# Reading a nanobody interface with RS21-C6

Our starting design is a 124-residue nanobody set against a largely helical, acidic surface of the bacterial RS21-C6 protein. All structures and binding effects here are computed and would need experiments to confirm them.

Target sequence: MAHLKDKPTLTDLQQYMDAVCKERGWNTNNPLETFLLFSEEIGELAKAIRNHRGLYQEAAKANQKSVSIRQNLEEEFADVLGYILDLANQLDINLEQAFRDKEAVNEKREWS

Starting binder: DVQLVESGGGLVQPGGSLRLSCAASGRTSDVKQMGWFRQAPGKEREFIGAIYLIVGKAYYAVSEKGRFTISRDNSKNTLYLQMNSLRPEDTAVYYCAAMLKSMTPFGVETVNYWGQGTLVTVSS

Backbone model:
Amino acid sequence: MAHLKDKPTLTDLQQYMDAVCKERGWNTNNPLETFLLFSEEIGELAKAIRNHRGLYQEAAKANQKSVSIRQNLEEEFADVLGYILDLANQLDINLEQAFRDKEAVNEKREWS
Amino acid sequence: DVQLVESGGGLVQPGGSLRLSCAASGRTSDVKQMGWFRQAPGKEREFIGAIYLIVGKAYYAVSEKGRFTISRDNSKNTLYLQMNSLRPEDTAVYYCAAMLKSMTPFGVETVNYWGQGTLVTVSS
């Protein structure tokens, strides 16, 4: 059974997600299908954000409801991240390096 | 707020086939996965397999030997379980299940909605 490191790096998260997908039978090399699942989850995150915003407009009403809404928002962020990690794994992208390389380009552009 | 109704259970001889249906109604647009479990007498509910609704892709428990096929009909909001080469050990109550999350493993504790079950008996 895959184990998540106590303070995982982004690479550790990618490795963990790869192992978990294999254990759970979610192991597919079909990035287009995975992207469709990811796109649906972005919609769920949007709904979770909207619900969170509505809670602020009705905050006096729902202490128990606000805990459930907050928990769902956190879960949607985790799920979206999981799909990004899974997509990156399927496409052989090292997310940390890709992010570093892109920020290096962005910083160079600002200086020029 | 999702209702699941199974049908198609019954008595079948060993080696036979049976197709179970699960009709979903209510707030079905929130459902991300649907799947099948079974519970043999004296045993815990056992995951058989599931399907991601948006892509129509089925996946199965690691122990599944390829005798069962999960499919669905989007136009009728119905999930199917095709069971072939049935054996007496397949005798169980078969449950339809729905889950509101796609990144969550299918398990008894993660299922959001259950059907009432349909009995399948495999006997001479």

Numbering is sequential along each chain, without an antibody scheme. In the binder's CDR1 loop, Lys32 meets target Glu40 and Glu44. In CDR2, Tyr52, Ile54, Val55, Lys57 and Tyr59 cover target Trp26, Glu33, Leu36, Leu37 and Glu40. In CDR3, Lys101 reaches target Glu75 and Glu76, Ser102 and Met103 meet target Tyr83, and Pro105 rests on target Arg24 and Trp26.

Each candidate changes the current lead, the best binder so far, and is compared with it.

## 1. Lys32 to Asn, Ile54 to Ala

Lys32 forms a salt bridge with target Glu44, and Ile54 lies against target Leu36, Leu37 and Glu40. Introducing these changes sharply lowers predicted affinity. The variant cannot be placed reliably, plausibly because it loses both a charge pair and hydrophobic bulk.

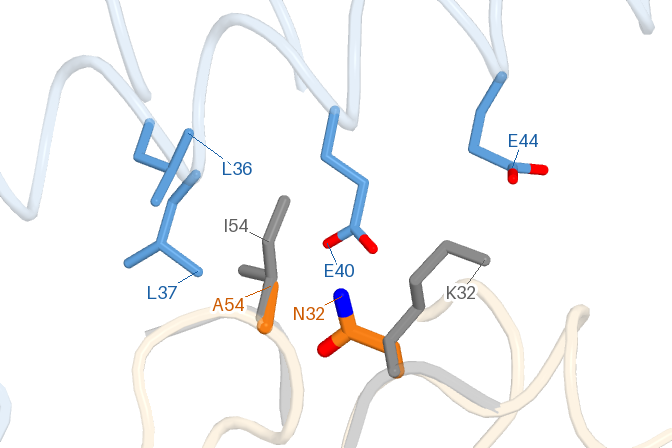
Lys32 to Asn and Ile54 to Ala, overlaid on the earlier pose by target Leu36, Leu37, Glu40 and Glu44 (old side chains gray, new orange, target blue). Dashes in these pictures mark polar contacts in a single prediction; some don't hold up in repeat predictions, and the text doesn't count them.

## 2. Lys32 to His, Ile54 to Asn

The same contacts, with target Glu44 and the leucine pair, are in play. These changes greatly weaken predicted affinity. No dependable pose emerges. Mostly neutral histidine may replace lysine poorly, and polar asparagine may not suit the leucines.

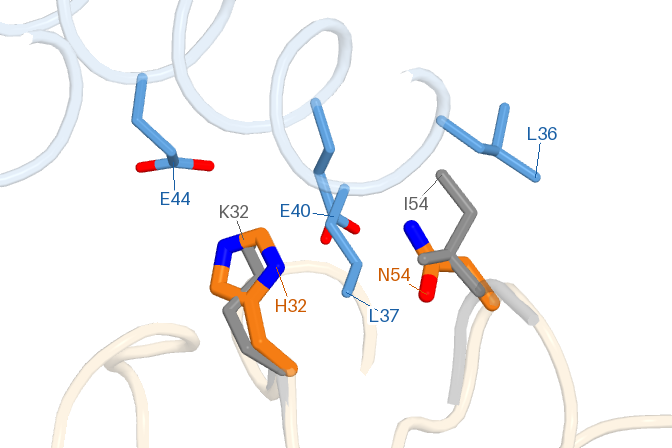
Lys32 to His and Ile54 to Asn, overlaid on the earlier pose by target Leu36, Leu37, Glu40 and Glu44.

## 3. Ile54 to Leu, Lys57 to Ser

Ile54 covers the target's leucine pair, while Lys57 pairs with target Glu33. Modelled engagement intensifies, and both changes are carried forward. Leu54 keeps the same partners and Ser57 hydrogen-bonds to target Glu33, although Tyr52 loses its bond to target Trp26 and Met103 leaves target Met17. Leucine's shape may fit better, but either change could be responsible.

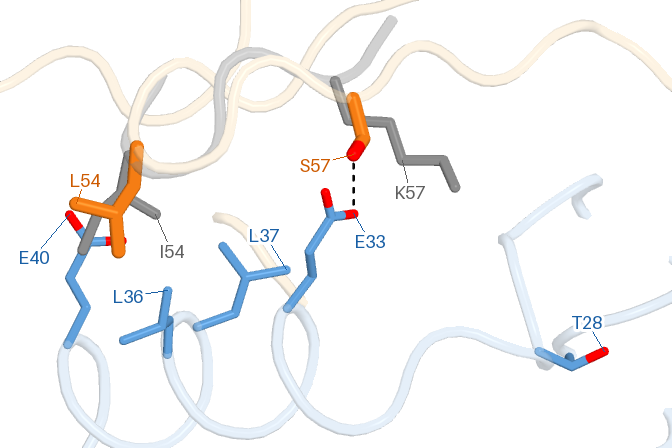
Ile54 to Leu and Lys57 to Ser, with target Glu33, Leu36, Leu37 and Glu40.

## 4. Ser102 to Arg, Thr104 to Asp

Ser102 hydrogen-bonds to target Glu41 and Tyr83, and Thr104 grazes target Trp26. After these changes, the binder shows a large predicted loss. Arg102 gains salt bridges to target Glu40 and Glu41, but Lys32 loses packing and Asp104 sits near target Asp79. Crowding and like-charge repulsion probably outweigh the new pairs.

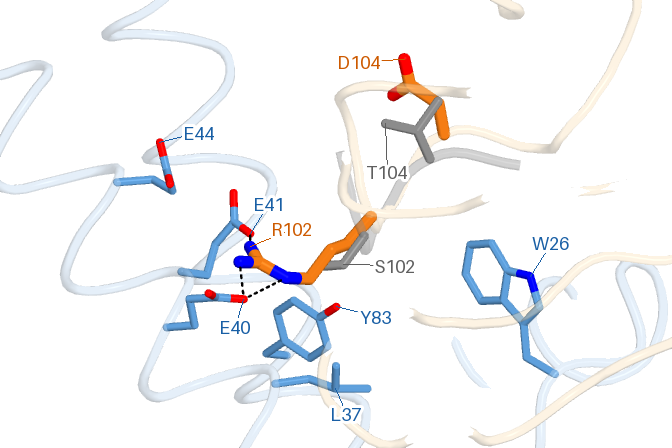
Ser102 to Arg and Thr104 to Asp, with target Trp26, Glu40, Glu41 and Tyr83.

## 5. Tyr52 to Gly, Ser102 to Phe

Tyr52 leans on target Leu37, and Ser102 bonds to target Glu41 and Tyr83. The pair is computed to be highly unfavorable for binding. With no trustworthy pose, we can only infer that glycine removes useful packing or phenylalanine overfills a polar site.

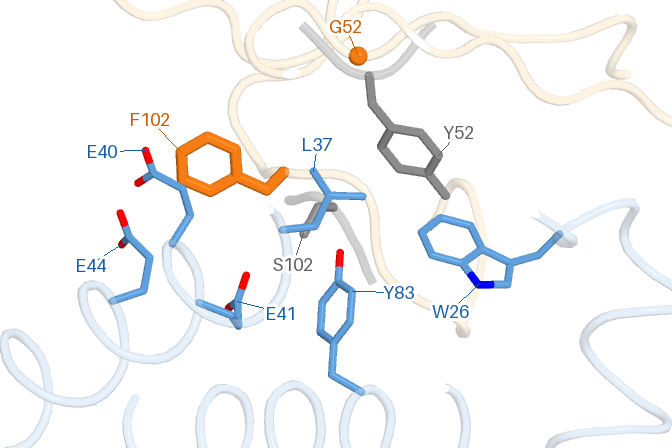
Tyr52 to Gly and Ser102 to Phe, with target Trp26, Leu37, Glu41 and Tyr83.

## 6. Lys32 to Gly, Leu54 to His

Lys32 pairs with target Glu44, and Leu54 covers the target's leucines. The predicted outcome against the current lead is a heavy loss. Placement is uncertain, and as in candidates 1 and 2, lost charge cannot be separated from lost hydrophobic contact.

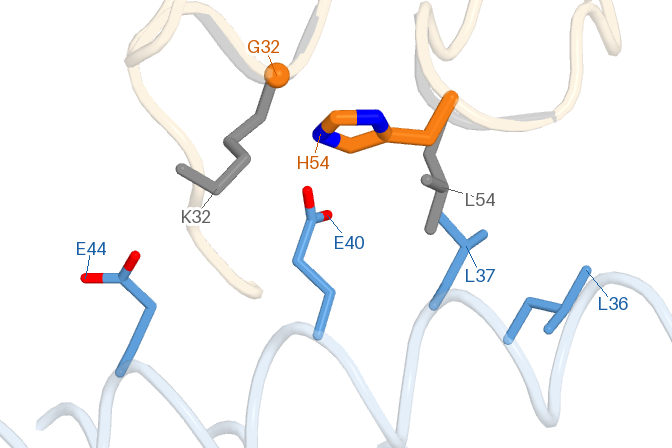
Lys32 to Gly and Leu54 to His, overlaid on the earlier pose by target Leu36, Leu37, Glu40 and Glu44.

## 7. Ser57 to Gly, Ser102 to Ile

Ser57 bonds to target Glu33, and Ser102 to target Glu41 and Tyr83. Introducing these changes lowers expected affinity steeply. No clear pose results. Both hydroxyls are gone, and isoleucine may be too bulky and nonpolar for its site.

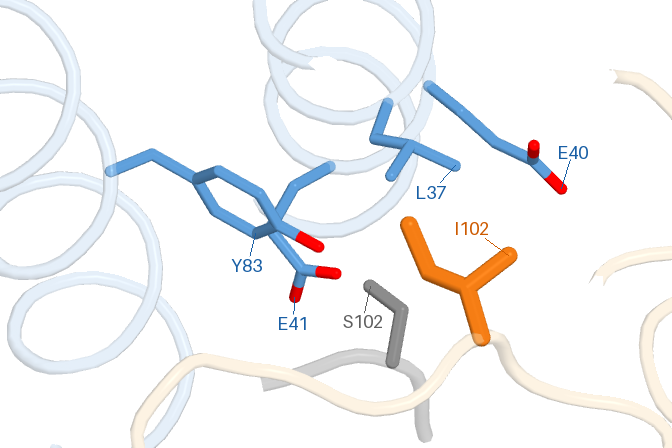
Ser102 to Ile, with target Glu41 and Tyr83.

## 8. Tyr52 to Leu, Gly107 to Thr

Tyr52 touches target Leu37, while Gly107 has no consistent partner. The pair improves predicted affinity and enters the current lead. Leu52 still touches target Leu37, and Thr107 makes no steady contact, so the contacts leave the gain unexplained.

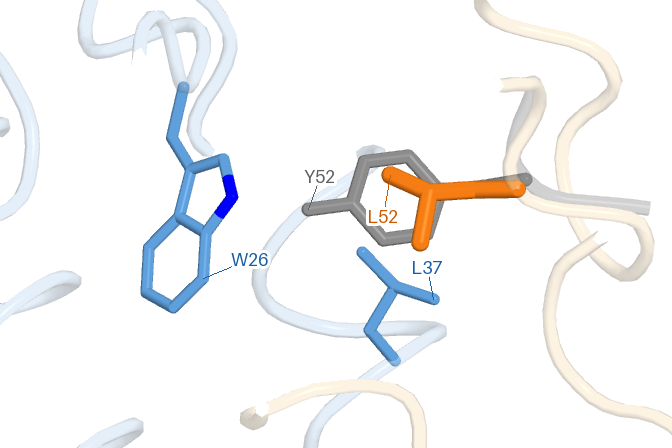
Tyr52 to Leu, with target Trp26 and Leu37.

## 9. Lys32 to His, Lys101 to Asn

Lys32 forms a salt bridge with target Glu44, as Lys101 does with target Glu75 and Glu76. Modelled engagement wanes. His32 hydrogen-bonds to target Glu44 and Asn101 to target Glu41 and Asp79, while Ser102 loses target Glu41. Hydrogen bonds seem a poor exchange for charge pairs on this acidic surface.

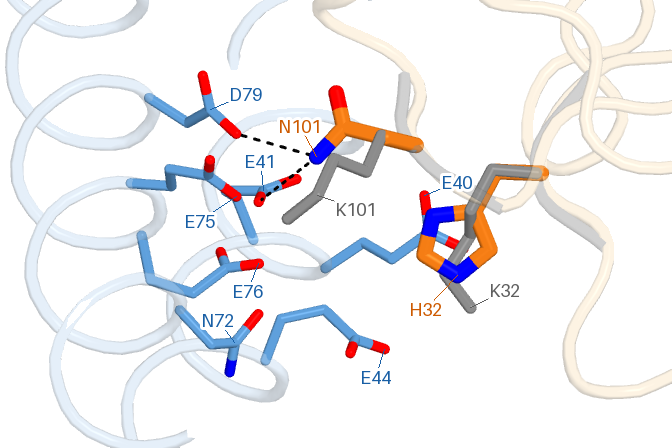
Lys32 to His and Lys101 to Asn, with target Glu41, Glu44, Glu75, Glu76 and Asp79.

## 10. Leu54 to Phe, Val111 to Ala

Leu54 contacts target Leu36, Leu37 and Glu40, and Val111 has no regular partner. After these changes, predicted affinity is about level with the current lead, which stays. Phe54 keeps target Leu36 and Glu40, suggesting room for a larger hydrophobic group.

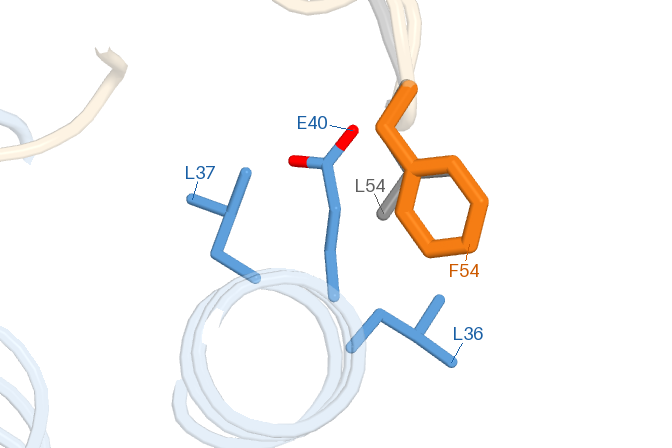
Leu54 to Phe, with target Leu36, Leu37 and Glu40.

## 11. Leu52 to Ile, Thr104 to Val

Leu52 rests on target Leu37, and Thr104 brushes target Trp26. The pair is predicted to be strongly unfavorable. Both local contacts survive, but Lys101 loses target Glu75, Ser102 loses target Glu41, and Lys32 rearranges its contacts. Even conservative changes may shift how the loops sit.

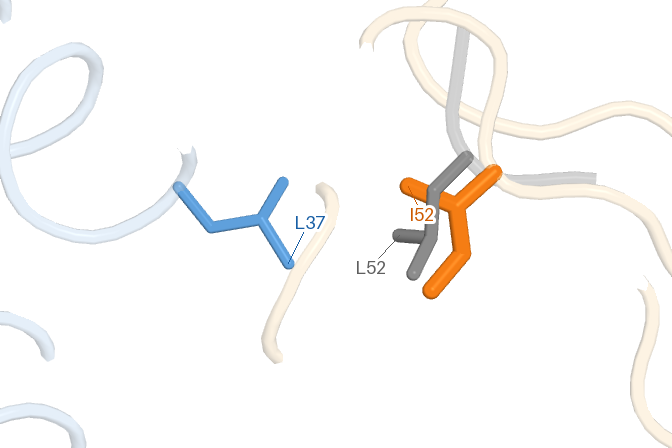
Leu52 to Ile, with target Leu37.

## 12. Arg27 to Ile, Tyr113 to Gln

Neither binder residue steadily touches the target. The computed outcome is a wash, and neither change is kept. Binder Asp30 now pairs with target Lys47 but also approaches target Glu44, so attraction and repulsion may cancel.

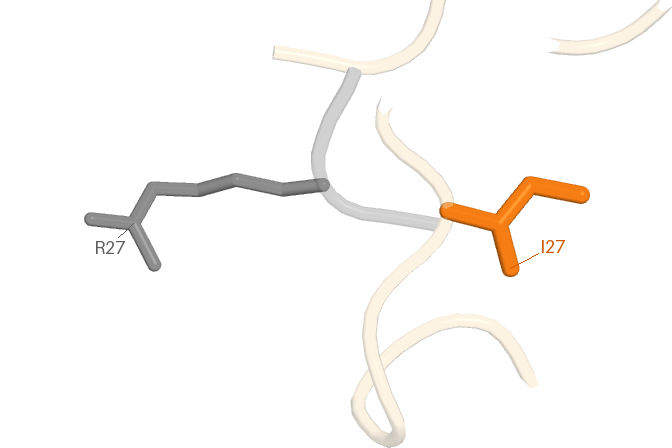
Arg27 to Ile, with the old binder overlaid on the new pose and no target residue close enough to draw.

## 13. Ser102 to Thr, Asn112 to Asp

Ser102 bonds to target Glu41 and Tyr83, while Asn112 lacks a stable contact. Introducing these changes keeps predicted affinity about the same, and the current lead stands. Thr102 preserves both bonds, presumably because it too offers a hydroxyl on a small side chain.

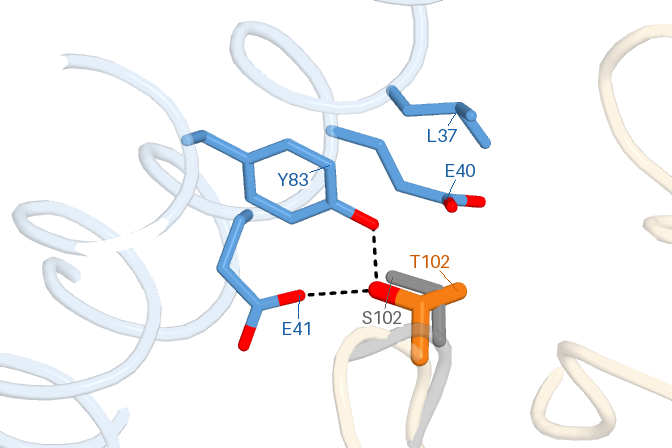
Ser102 to Thr, with target Glu41 and Tyr83.

## 14. Leu52 to Phe, Lys101 to Arg

Leu52 touches target Leu37, and Lys101 pairs with target Glu75 and Glu76. These changes improve predicted affinity, and both are carried forward. Phe52 adds contact with target Trp26. Arg101 retains the salt bridges, adds one to target Asp79 and hydrogen-bonds to target Asn72. Aromatic packing and arginine's broad charged group could both contribute.

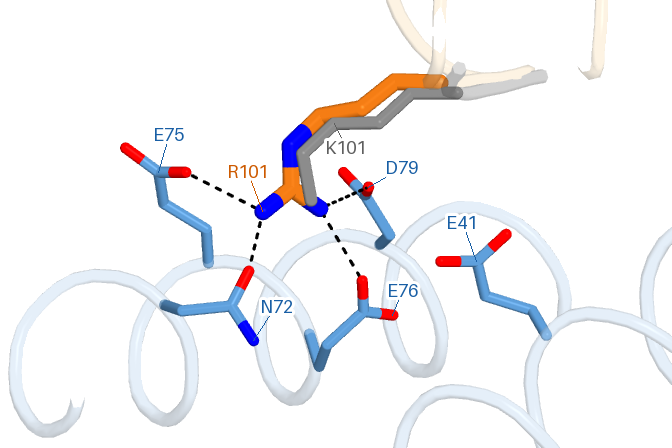
Lys101 to Arg, with target Asn72, Glu75, Glu76 and Asp79.

## 15. Val55 to Tyr, Tyr59 to Val

Val55 sits against target Glu33, Leu36 and Leu37, and Tyr59 against target Gly25 and Trp26. Modelled engagement falls markedly. Tyr55 loses target Leu37, while Val59 keeps its partners with a smaller side chain. A size mismatch at either site may be responsible.

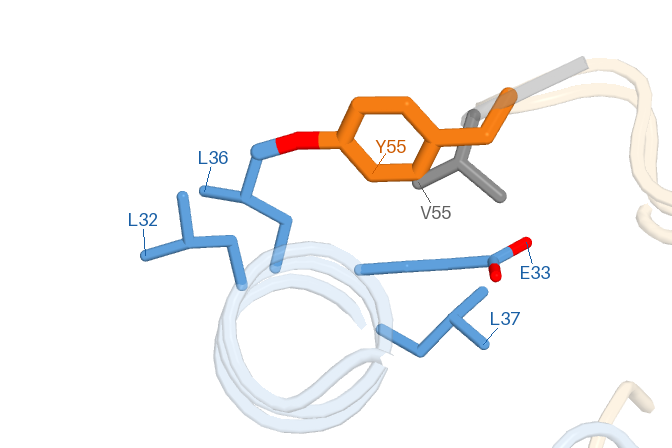
Val55 to Tyr, with target Leu32, Glu33, Leu36 and Leu37.

## 16. Leu54 to Phe, Ser102 to Asn

Leu54 covers the target's leucine pair, and Ser102 bonds to target Glu41 and Tyr83. After these changes, expected affinity roughly matches the current lead, so neither is kept. Phe54 loses target Leu37, and Asn102 bonds instead to target Glu40, which also gains a salt bridge from binder Lys32. The new polar contacts may offset those lost.

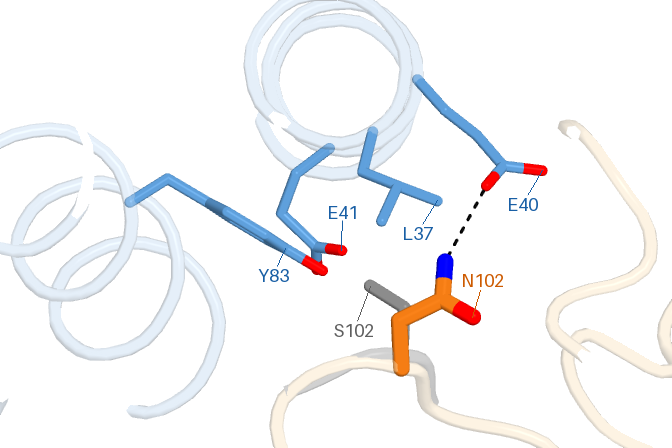
Ser102 to Asn, with target Glu40, Glu41 and Tyr83.

## 17. Phe52 to Tyr, Ser102 to Arg

Phe52 touches target Trp26 and Leu37, while Ser102 bonds to target Glu41 and Tyr83. The pair is computed to be very unfavorable. Tyr52 loses target Trp26, and Leu54 loses target Leu36. As in candidate 4, Arg102 pairs with target Glu40 and Glu41 while Lys32 loses packing, suggesting that arginine crowds its neighbors.

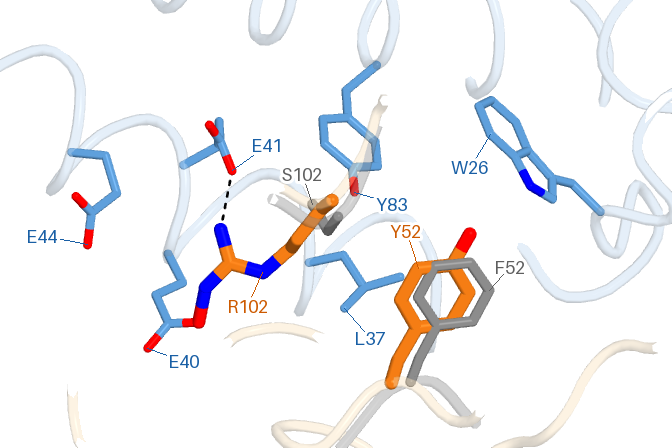
Phe52 to Tyr and Ser102 to Arg, with target Trp26, Leu37, Glu40 and Glu41.

## What this target wants

Candidate 14 is the best design overall, predicted to bind far better than the start. Its net changes are Tyr52 to Phe, Ile54 to Leu, Lys57 to Ser, Lys101 to Arg and Gly107 to Thr.

Final binder: DVQLVESGGGLVQPGGSLRLSCAASGRTSDVKQMGWFRQAPGKEREFIGAIFLLVGSAYYAVSEKGRFTISRDNSKNTLYLQMNSLRPEDTAVYYCAAMLRSMTPFTVETVNYWGQGTLVTVSS

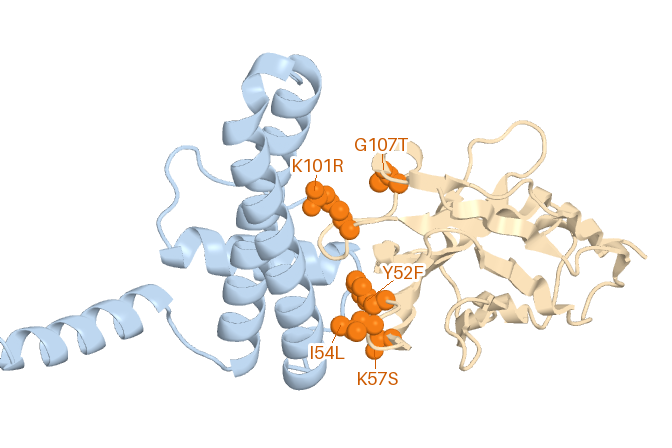
The final complex, with the target pale blue, the binder pale orange and side chains that differ from the start as orange spheres.

The predictions favor positive charge at binder positions 32 and 101, with lysine facing target Glu44 and arginine spanning target Glu75, Glu76 and Asp79. They favor hydrophobic cover over target Trp26, Leu36 and Leu37, supplied by binder Phe52, Leu54, Val55 and Tyr59, with phenylalanine tolerated at 54. Binder position 102 suits a small polar residue: serine, threonine or asparagine. Binder Ser57 adds a hydrogen bond, while Met103 and Pro105 supply packing but are never varied.

The predictions disfavor bulky residues at 102, even a positively charged one, as well as neutralizing positions 32 and 101, thinning the hydrophobic cover, exchanging the residues at 55 and 59, or placing an acid beside target Asp79. Ile52 together with Val104 also fares poorly. Because every candidate combines two changes, each single-position preference remains an inference.